Scientist: A tryptophan lies on a strand at this site on our target, a type 1 fimbrial protein from Pseudomonas.

The target sequence is: MLIRTLPFLLAIATSLAINTAQAATNGSLNFTGQVNAGTCDLVAGDVNRTVTLPTVKIPDFESSSQAGAIDFEMSAECETDIRNVIFLFTGTPSTASPTLFSNTGTSDGTALWLRGRAPISSATIPANGTEAERSRTIATSNKKAVIPLRASYHKTGVPITAGTFASTMTVSITYN

The starting minibinder, 64 residues long, is: DKEEEYKELLEDLEKNPALYQGIFGAVYRKATGKDEHSLEEDEIISKIFNVIKNAVAEELKKAQ

Predicted structure:
């Protein structure tokens, strides 16, 4: 049985292989690769930025809850496919007034009030807020996103004492 | 469809609180004639915004 049927099975297999070999005169050419989205970076001057508030005096707070306001900007540079940059501000809330960012200097009774400026929302950037509340979205223009900001000292409700003022926060960007 | 409308509104409020709170603040100052932006005003407006957001969430539950 096996010896007499082997030539027949071999002939069938050879015929099928020959037919498949002719069909292999056409083949597939497949291409793969990857296209990545562009990126953004904070401009070099804004990576480790120091904003120096004006010097204020304790009496400056007799007529206002804030003093020593300063306007400043931060910038991101982007590749051309990026439409929006989201700036996120993260820092330590002041214990006495948690909407404000904590002062780590030697003065008591003041903390940092951070907010946006026109054309973006001028609402407070609350230190104790959610990510969405601490975020500002800036549309890119000419490969840049520029966030206009204002910072000032603000009363916390604790009596104000003379001393140094310092507040540190992280600025993070995402983009799309 | 009220369910879809409330869902879309709630998502927009949750994703864009600074936009809506900034608009509310600008409207408040215009309506009251106040020039000065204050932290206390922003804190009140944030509370009002959260009340509105919660009301929209309640209307969504009713629509489901």
């Amino acid at each position: 049985m096996l010896i007499r049927t082997l030539p027949f099975l071999l002939a069938i297999a050879t015929s099928l292989a020959i037919n498949t070999a002719q069909a292999a005169t056409n083949g597939s050419l497949n291409f793969t690769g990857q296209v990545n989205a562009g990126t953004c970076d904070l401009v070099a001057g804004d990576v480790n930025r120091t904003v120096t508030l004006p010097t204020v005096k304790i009496p400056d707070f007799e007529s206002s809850s804030q003093a020593g306001a300063i306007d400043f900007e931060m910038s991101a540079e982007c590749e051309t496919d990026i439409r929006n940059v989201i700036f996120l501000f993260t820092g330590t809330p002041s214990t006495a007034s948690p909407t404000l960012f904590s002062n780590t200097g030697t003065s008591d009774g003041t903390a940092l009030w951070l907010r946006g400026r026109a054309p973006i929302s001028s609402a407070t950037i609350p230190a104790n807020g959610t990510e969405a509340e601490r975020s500002r979205t800036i549309a890119t223009s000419n490969k840049k996103a520029v966030i206009p900001l204002r910072a000032s000292y603000h009363k916390t409700g604790v009596p104000i004492t003379a001393g140094t003022f310092a507040s540190t926060m992280t600025v993070s960007i995402t983009y799309n | 469809d009220k369910e879809e409308e409330y869902k879309e509104l709630l998502e927009d409020l949750e994703k864009n609180p600074a936009l809506y709170q900034g608009i509310f603040g600008a409207v408040y100052r215009k309506a009251t004639g106040k020039d000065e932006h204050s932290l206390e005003e922003d804190e009140i407006i944030s509370k009002i915004f959260n009340v509105i957001k919660n009301a929209v969430a309640e209307e969504l539950k009713k629509a489901q």

What kind of evidence do we have?

Colleague: The complexes are modelled and the binding outcomes predicted from them, so nothing is measured.

Scientist: The first swap in the binder is S46->M, in helix 3, where serine grazes target E133. Is predicted binding more or less avid?

Colleague: More avid, so M46 is kept. It rests against target P126, probably because the longer, nonpolar side chain can reach the proline ring.

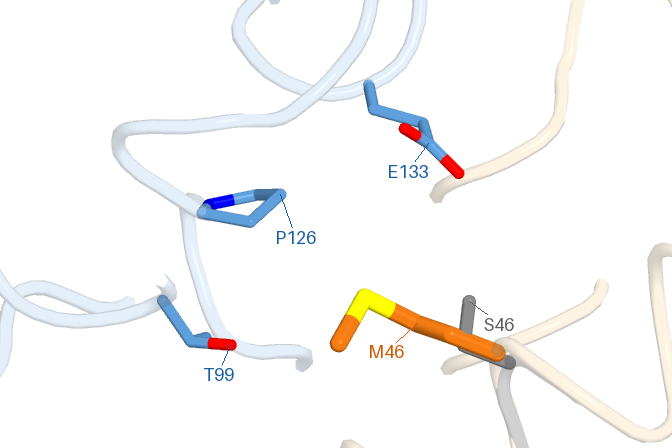
S46->M near target T99, P126 and E133, with the old side chain gray, the new one orange and target residues blue. Only one of the repeated predictions is pictured each time, with dashes for its possible hydrogen bonds; a bond that most other predictions lack is treated as absent in the text.

Scientist: Next is A18->H + R29->D + L39->F + E40->R. In helix 2, A18 makes a backbone hydrogen bond to target S121 and touches target R136, while R29 skims target S122. In helix 3, L39 nestles among target T99, L100, W113, T124 and H154, and E40 brushes target S65 and H154. Tighter or looser than the best design so far?

Colleague: Far looser in the prediction, so all four are dropped. The binder has no reliable placement. Phenylalanine may crowd the leucine's pocket, but any of these swaps could contribute.

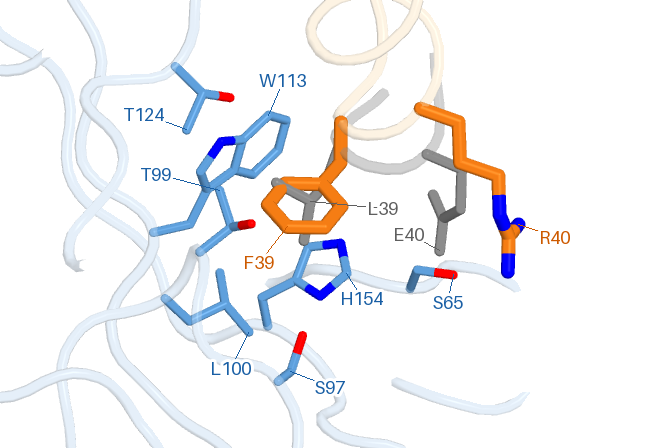
L39->F + E40->R with target S65, T99, L100, W113, T124 and H154.

Scientist: What's the outcome of L39->Y alone, replacing that same pocket leucine?

Colleague: A large predicted reduction, with no dependable pose, so L39 stays. The pocket probably suits a branched aliphatic side chain better than a bulky ring.

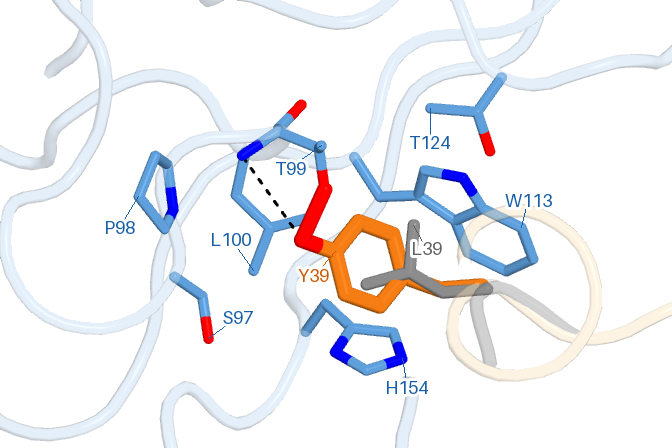
L39->Y among target T99, L100, W113, T124 and H154.

Scientist: S38->T changes a loop serine that grazes target W113. More or less avid?

Colleague: More avid, as modelled, and T38 carries forward. It still only grazes the tryptophan, but binder H37 gains a hydrogen bond to target R115. The branched threonine may steady the loop.

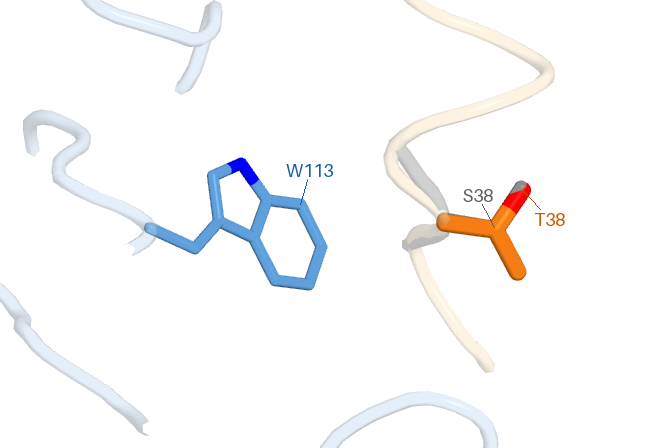
S38->T beside target W113.

Scientist: T38->I + D42->M changes that threonine and a helix 3 aspartate, which lies against target T124 and hydrogen-bonds to its backbone and side chain. Tighter or looser?

Colleague: Far looser by prediction, and neither is kept. No trustworthy pose emerges. Methionine cannot reproduce the aspartate's hydrogen bonds, a plausible cause, though isoleucine may share the blame.

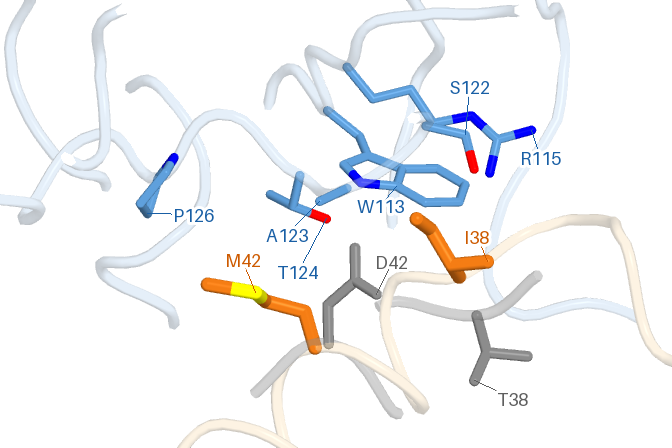
T38->I + D42->M with target W113, R115, T124 and P126.

Scientist: What comes of L19->E + N50->K? L19 in helix 2 skims target S121, and N50 in helix 3 has no lasting target contact.

Colleague: A predicted improvement, so both stay. Their contacts are unchanged and don't explain the gain.

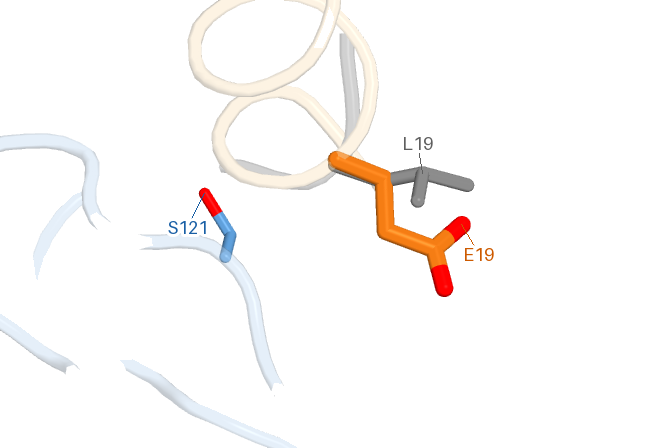
L19->E beside target S121.

Scientist: F24->I changes a helix 2 residue with no stable target contact. Is binding more or less avid?

Colleague: Less avid in the model, so F24 remains. Binder E36 gains salt bridges to target R115 and R150, but A18 loses its bond to target S121, and H37 lets go of target R115 and S122. Phenylalanine may support the binder's own fold.

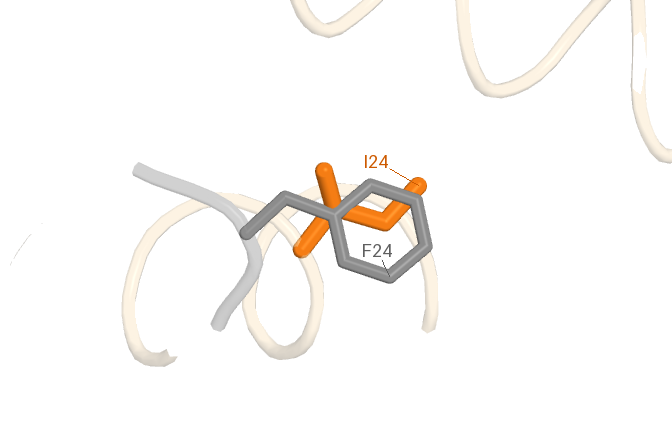
F24->I, with no target residue close enough to draw.

Scientist: In Q21->F + D35->E, helix 2's Q21 brushes target A123 and E133, while the loop's D35 has no steady partner on the target. Tighter or looser?

Colleague: Looser, as computed, and the pair is dropped. F21 leans on target E133, and E35 stays free of the target. Again the E36 salt bridges appear while those A18 and H37 contacts vanish, perhaps a poor trade. Neither swap can be singled out.

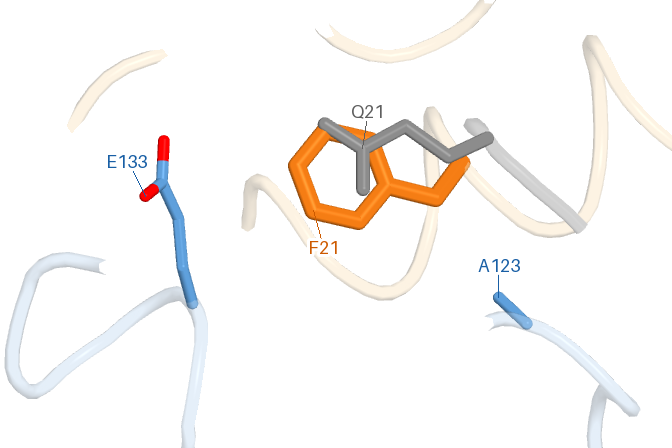
Q21->F near target A123 and E133.

Scientist: What's the outcome of L39->P + E43->L? L39 fills the pocket by target W113, and E43, a helical turn along, touches and hydrogen-bonds to target T99.

Colleague: A large predicted reduction, so neither stays. The binder's placement is uncertain. Proline could leave the pocket underfilled, and a leucine side chain cannot make glutamate's hydrogen bond.

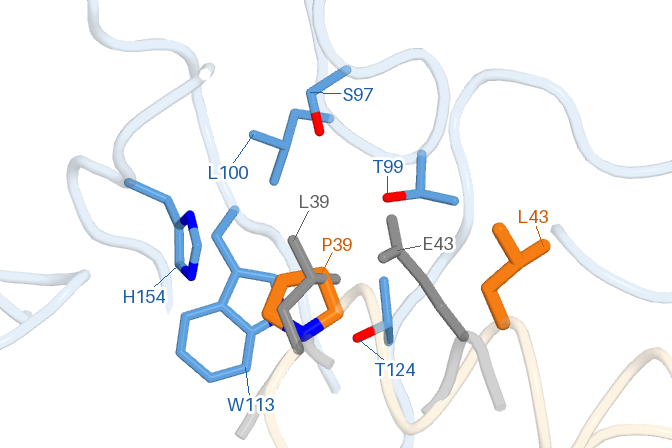
L39->P + E43->L with target T99, L100, W113, T124 and H154.

Scientist: E14->D shortens a helix 1 side chain that just reaches target A132. More or less avid?

Colleague: About equally avid in the prediction, so E14 remains. Aspartate keeps the charge and the glancing contact, which probably contributes little.

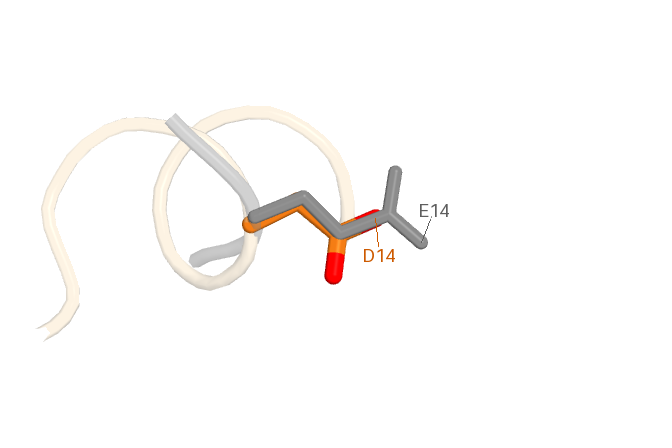
E14->D, with no target residue near enough to show.

Scientist: A18->G trims the alanine that touches target R136 and bonds to target S121. Tighter or looser?

Colleague: Neither; it is expected to bind about as well, and isn't adopted here. The arginine contact goes but the backbone bond survives, suggesting the methyl group is dispensable.

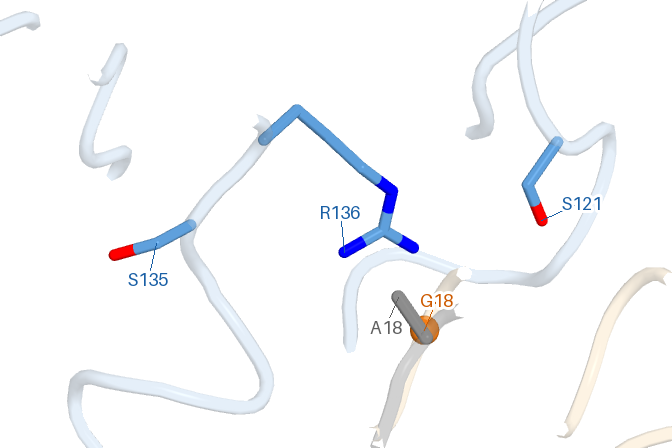
A18->G with target S121, S135 and R136.

Scientist: What about A18->G + Q21->F + I44->K + V51->E? A18 meets target S121 and R136, Q21 skims target A123 and E133, and helix 3's I44 and V51 lack steady target contacts.

Colleague: A predicted improvement, and all four enter the best design so far. G18 keeps the backbone bond, F21 lies against target E133, and K44 and E51 make no lasting target contact. Charges may suit those positions better than greasy side chains, but the credit belongs to the combination.

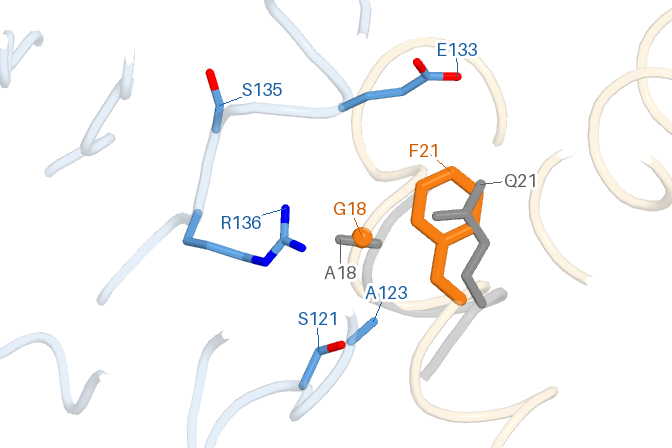
A18->G + Q21->F with target S121, A123, E133 and R136.

Scientist: On this background, is F24->I more or less avid? F24 still has no regular contact with the target.

Colleague: Less avid again by prediction, so F24 stays. Isoleucine has none either, and the contacts offer no explanation. Poorer packing within the binder would fit both results.

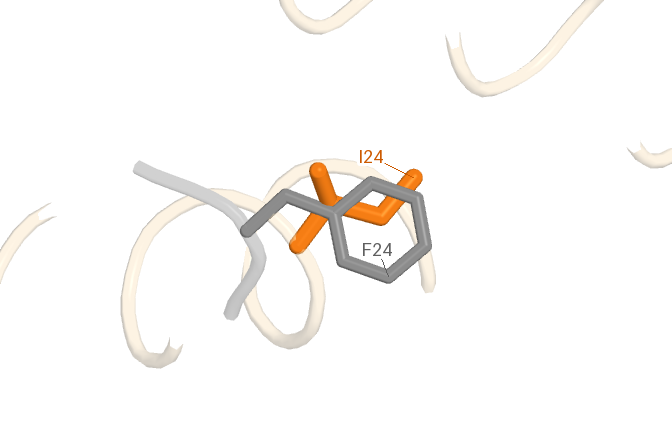
F24->I, with no target residue within drawing range.

Scientist: H37->N replaces the loop histidine that bonds to target R115 and rests on target S122. Tighter or looser?

Colleague: Neither, as modelled, so H37 remains. Asparagine merely brushes target W113, but binder E36 gains a salt bridge to target R115, which may compensate.

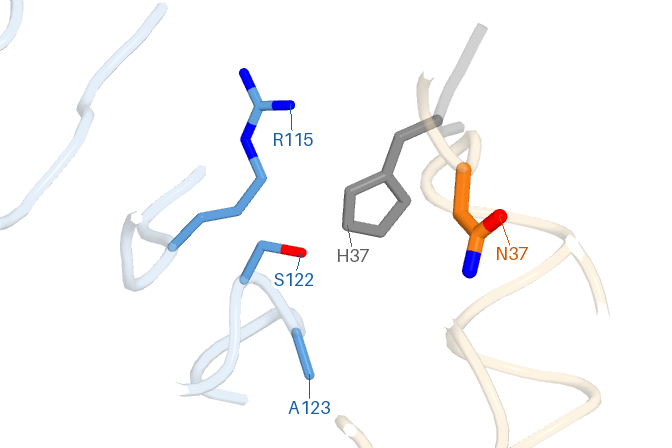
H37->N near target R115, S122 and A123.

Scientist: What's the outcome of F21->H + H37->E? F21 sits against target E133, and H37 engages target R115 and S122.

Colleague: A large predicted reduction, and both are discarded. Glutamate might seem a natural partner for arginine, but without a credible pose, the cause and the responsible swap are unclear.

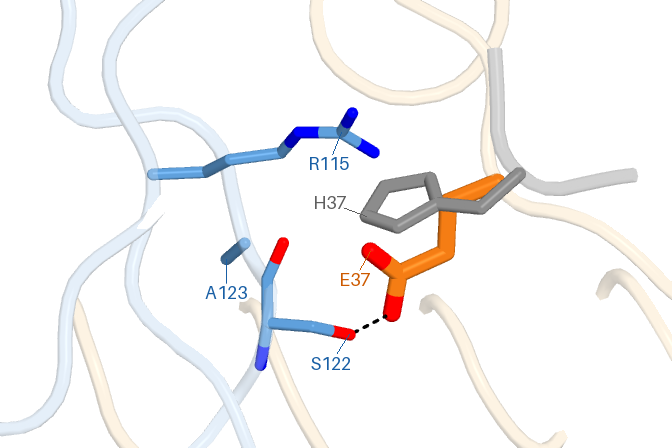
H37->E near target R115, S122 and A123.

Scientist: H37->N + K53->R changes that same histidine and a helix 3 lysine without a steady target contact. More or less avid?

Colleague: About equally avid, as computed, so neither is kept. N37 grazes target W113, and R53 target E133. Salt bridges link binder E36 to target R115 and R150, and binder K50 to target E133, while L39 loses target T124. Gains and losses may cancel.

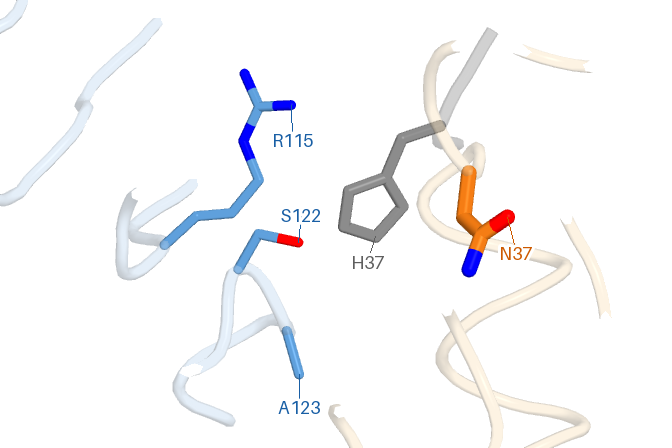
H37->N with target R115, S122 and A123.

Scientist: D35->E alone lengthens the loop aspartate that has no stable target partner. Tighter or looser?

Colleague: Neither, in the prediction, and D35 stays. Glutamate finds no partner either and keeps the charge, which probably explains it.

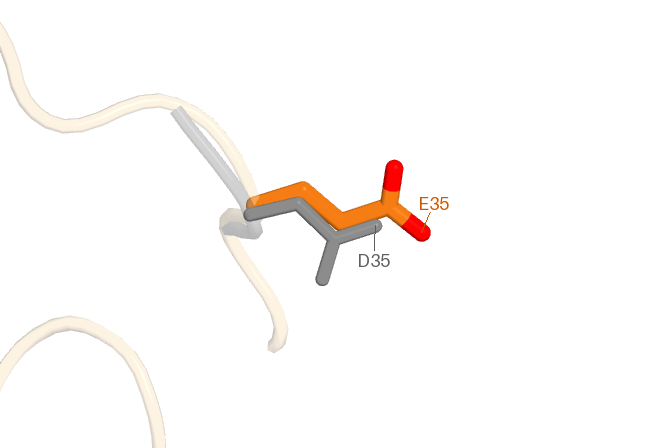
D35->E, with no target residue close enough to appear.

Scientist: What comes of D42->Y, replacing the aspartate hydrogen-bonded to target T124?

Colleague: A large predicted reduction, so D42 stays. Tyrosine lies against target T99, T124 and P126 without those bonds. Binder F21, H37 and L39 also lose their packing with target E133, S122 and T124, respectively. The ring probably removes a polar anchor and displaces its neighbours.

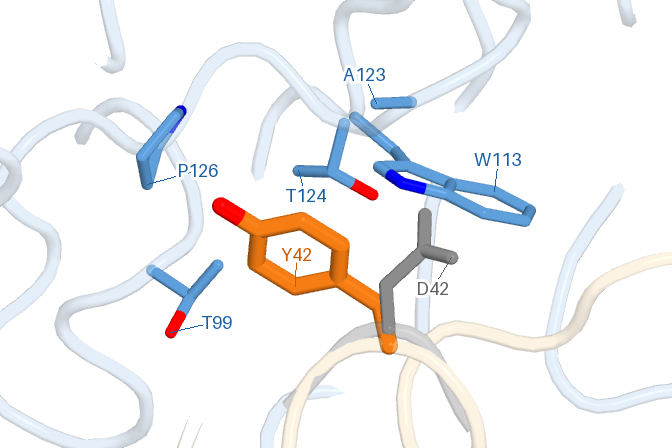
D42->Y among target T99, W113, T124 and P126.

Scientist: Take P17->V + F21->R + E36->Q + D42->L. P17 in helix 2 rests on target A132 and E133, F21 shares that glutamate, the loop's E36 skims target S64, and D42 holds target T124. More or less avid?

Colleague: Far less avid by prediction, so none is kept. There is no reliable pose. Losing the aspartate's bonds would fit the other swaps at 42, though its share isn't isolated here.

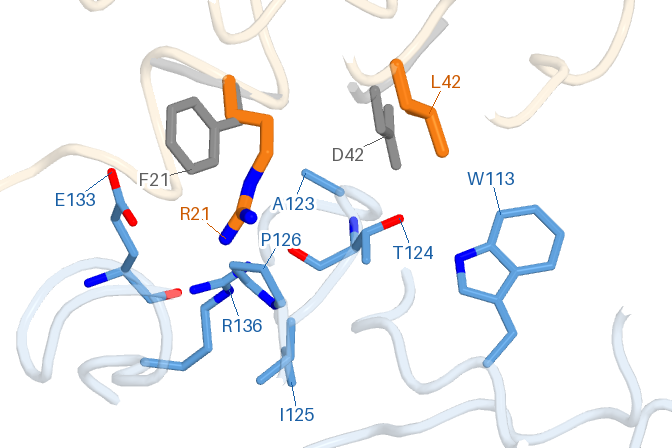
F21->R + D42->L laid onto the earlier design's pose, with target W113, T124, P126, E133 and R136.

Scientist: Which design is best overall?

Colleague: The one carrying A18->G + L19->E + Q21->F + S38->T + I44->K + S46->M + N50->K + V51->E. It is predicted to bind far better than the start, with a confidently modelled interface.

Its sequence is: DKEEEYKELLEDLEKNPGEYFGIFGAVYRKATGKDEHTLEEDEKIMKIFKEIKNAVAEELKKAQ

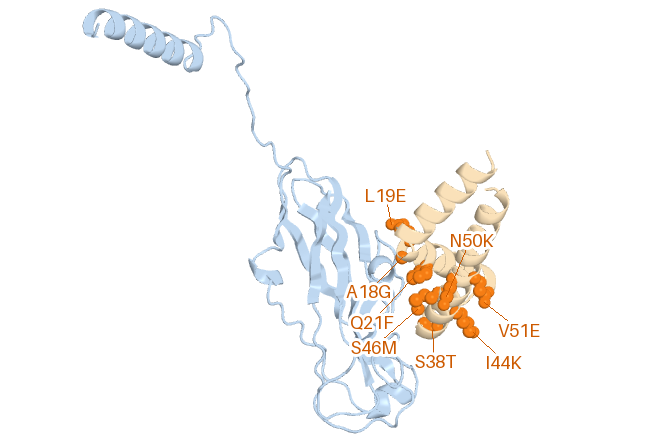
The final complex, with the target pale blue, the binder pale orange and side chains that differ from the start as orange spheres.

Scientist: So what does this target want from a binder?

Colleague: The predictions favor a helix 3 with leucine at 39 in the pocket by target W113, aspartate at 42 bonding to target T124, and a flexible, nonpolar methionine at 46 reaching target P126. Binder E43 adds a hydrogen bond to target T99, though its contribution is never isolated.

In the binder's loop, they favor threonine over serine at 38. Histidine at 37 bonds to target R115, with asparagine tolerated. In helix 2, P17 rests on target A132 and E133, and the backbones of G18 and G22 bond to target S121. F21 also meets target E133, but appears in an improvement only alongside other swaps, as do the charged residues at 19, 44, 50 and 51.

They argue against tyrosine at 39 or 42 and isoleucine at 24, and every combination replacing L39 or D42 also fares far worse. Extra salt bridges do not by themselves promise tighter predicted binding, so preserving the leucine's fit and the aspartate's hydrogen bonds comes first.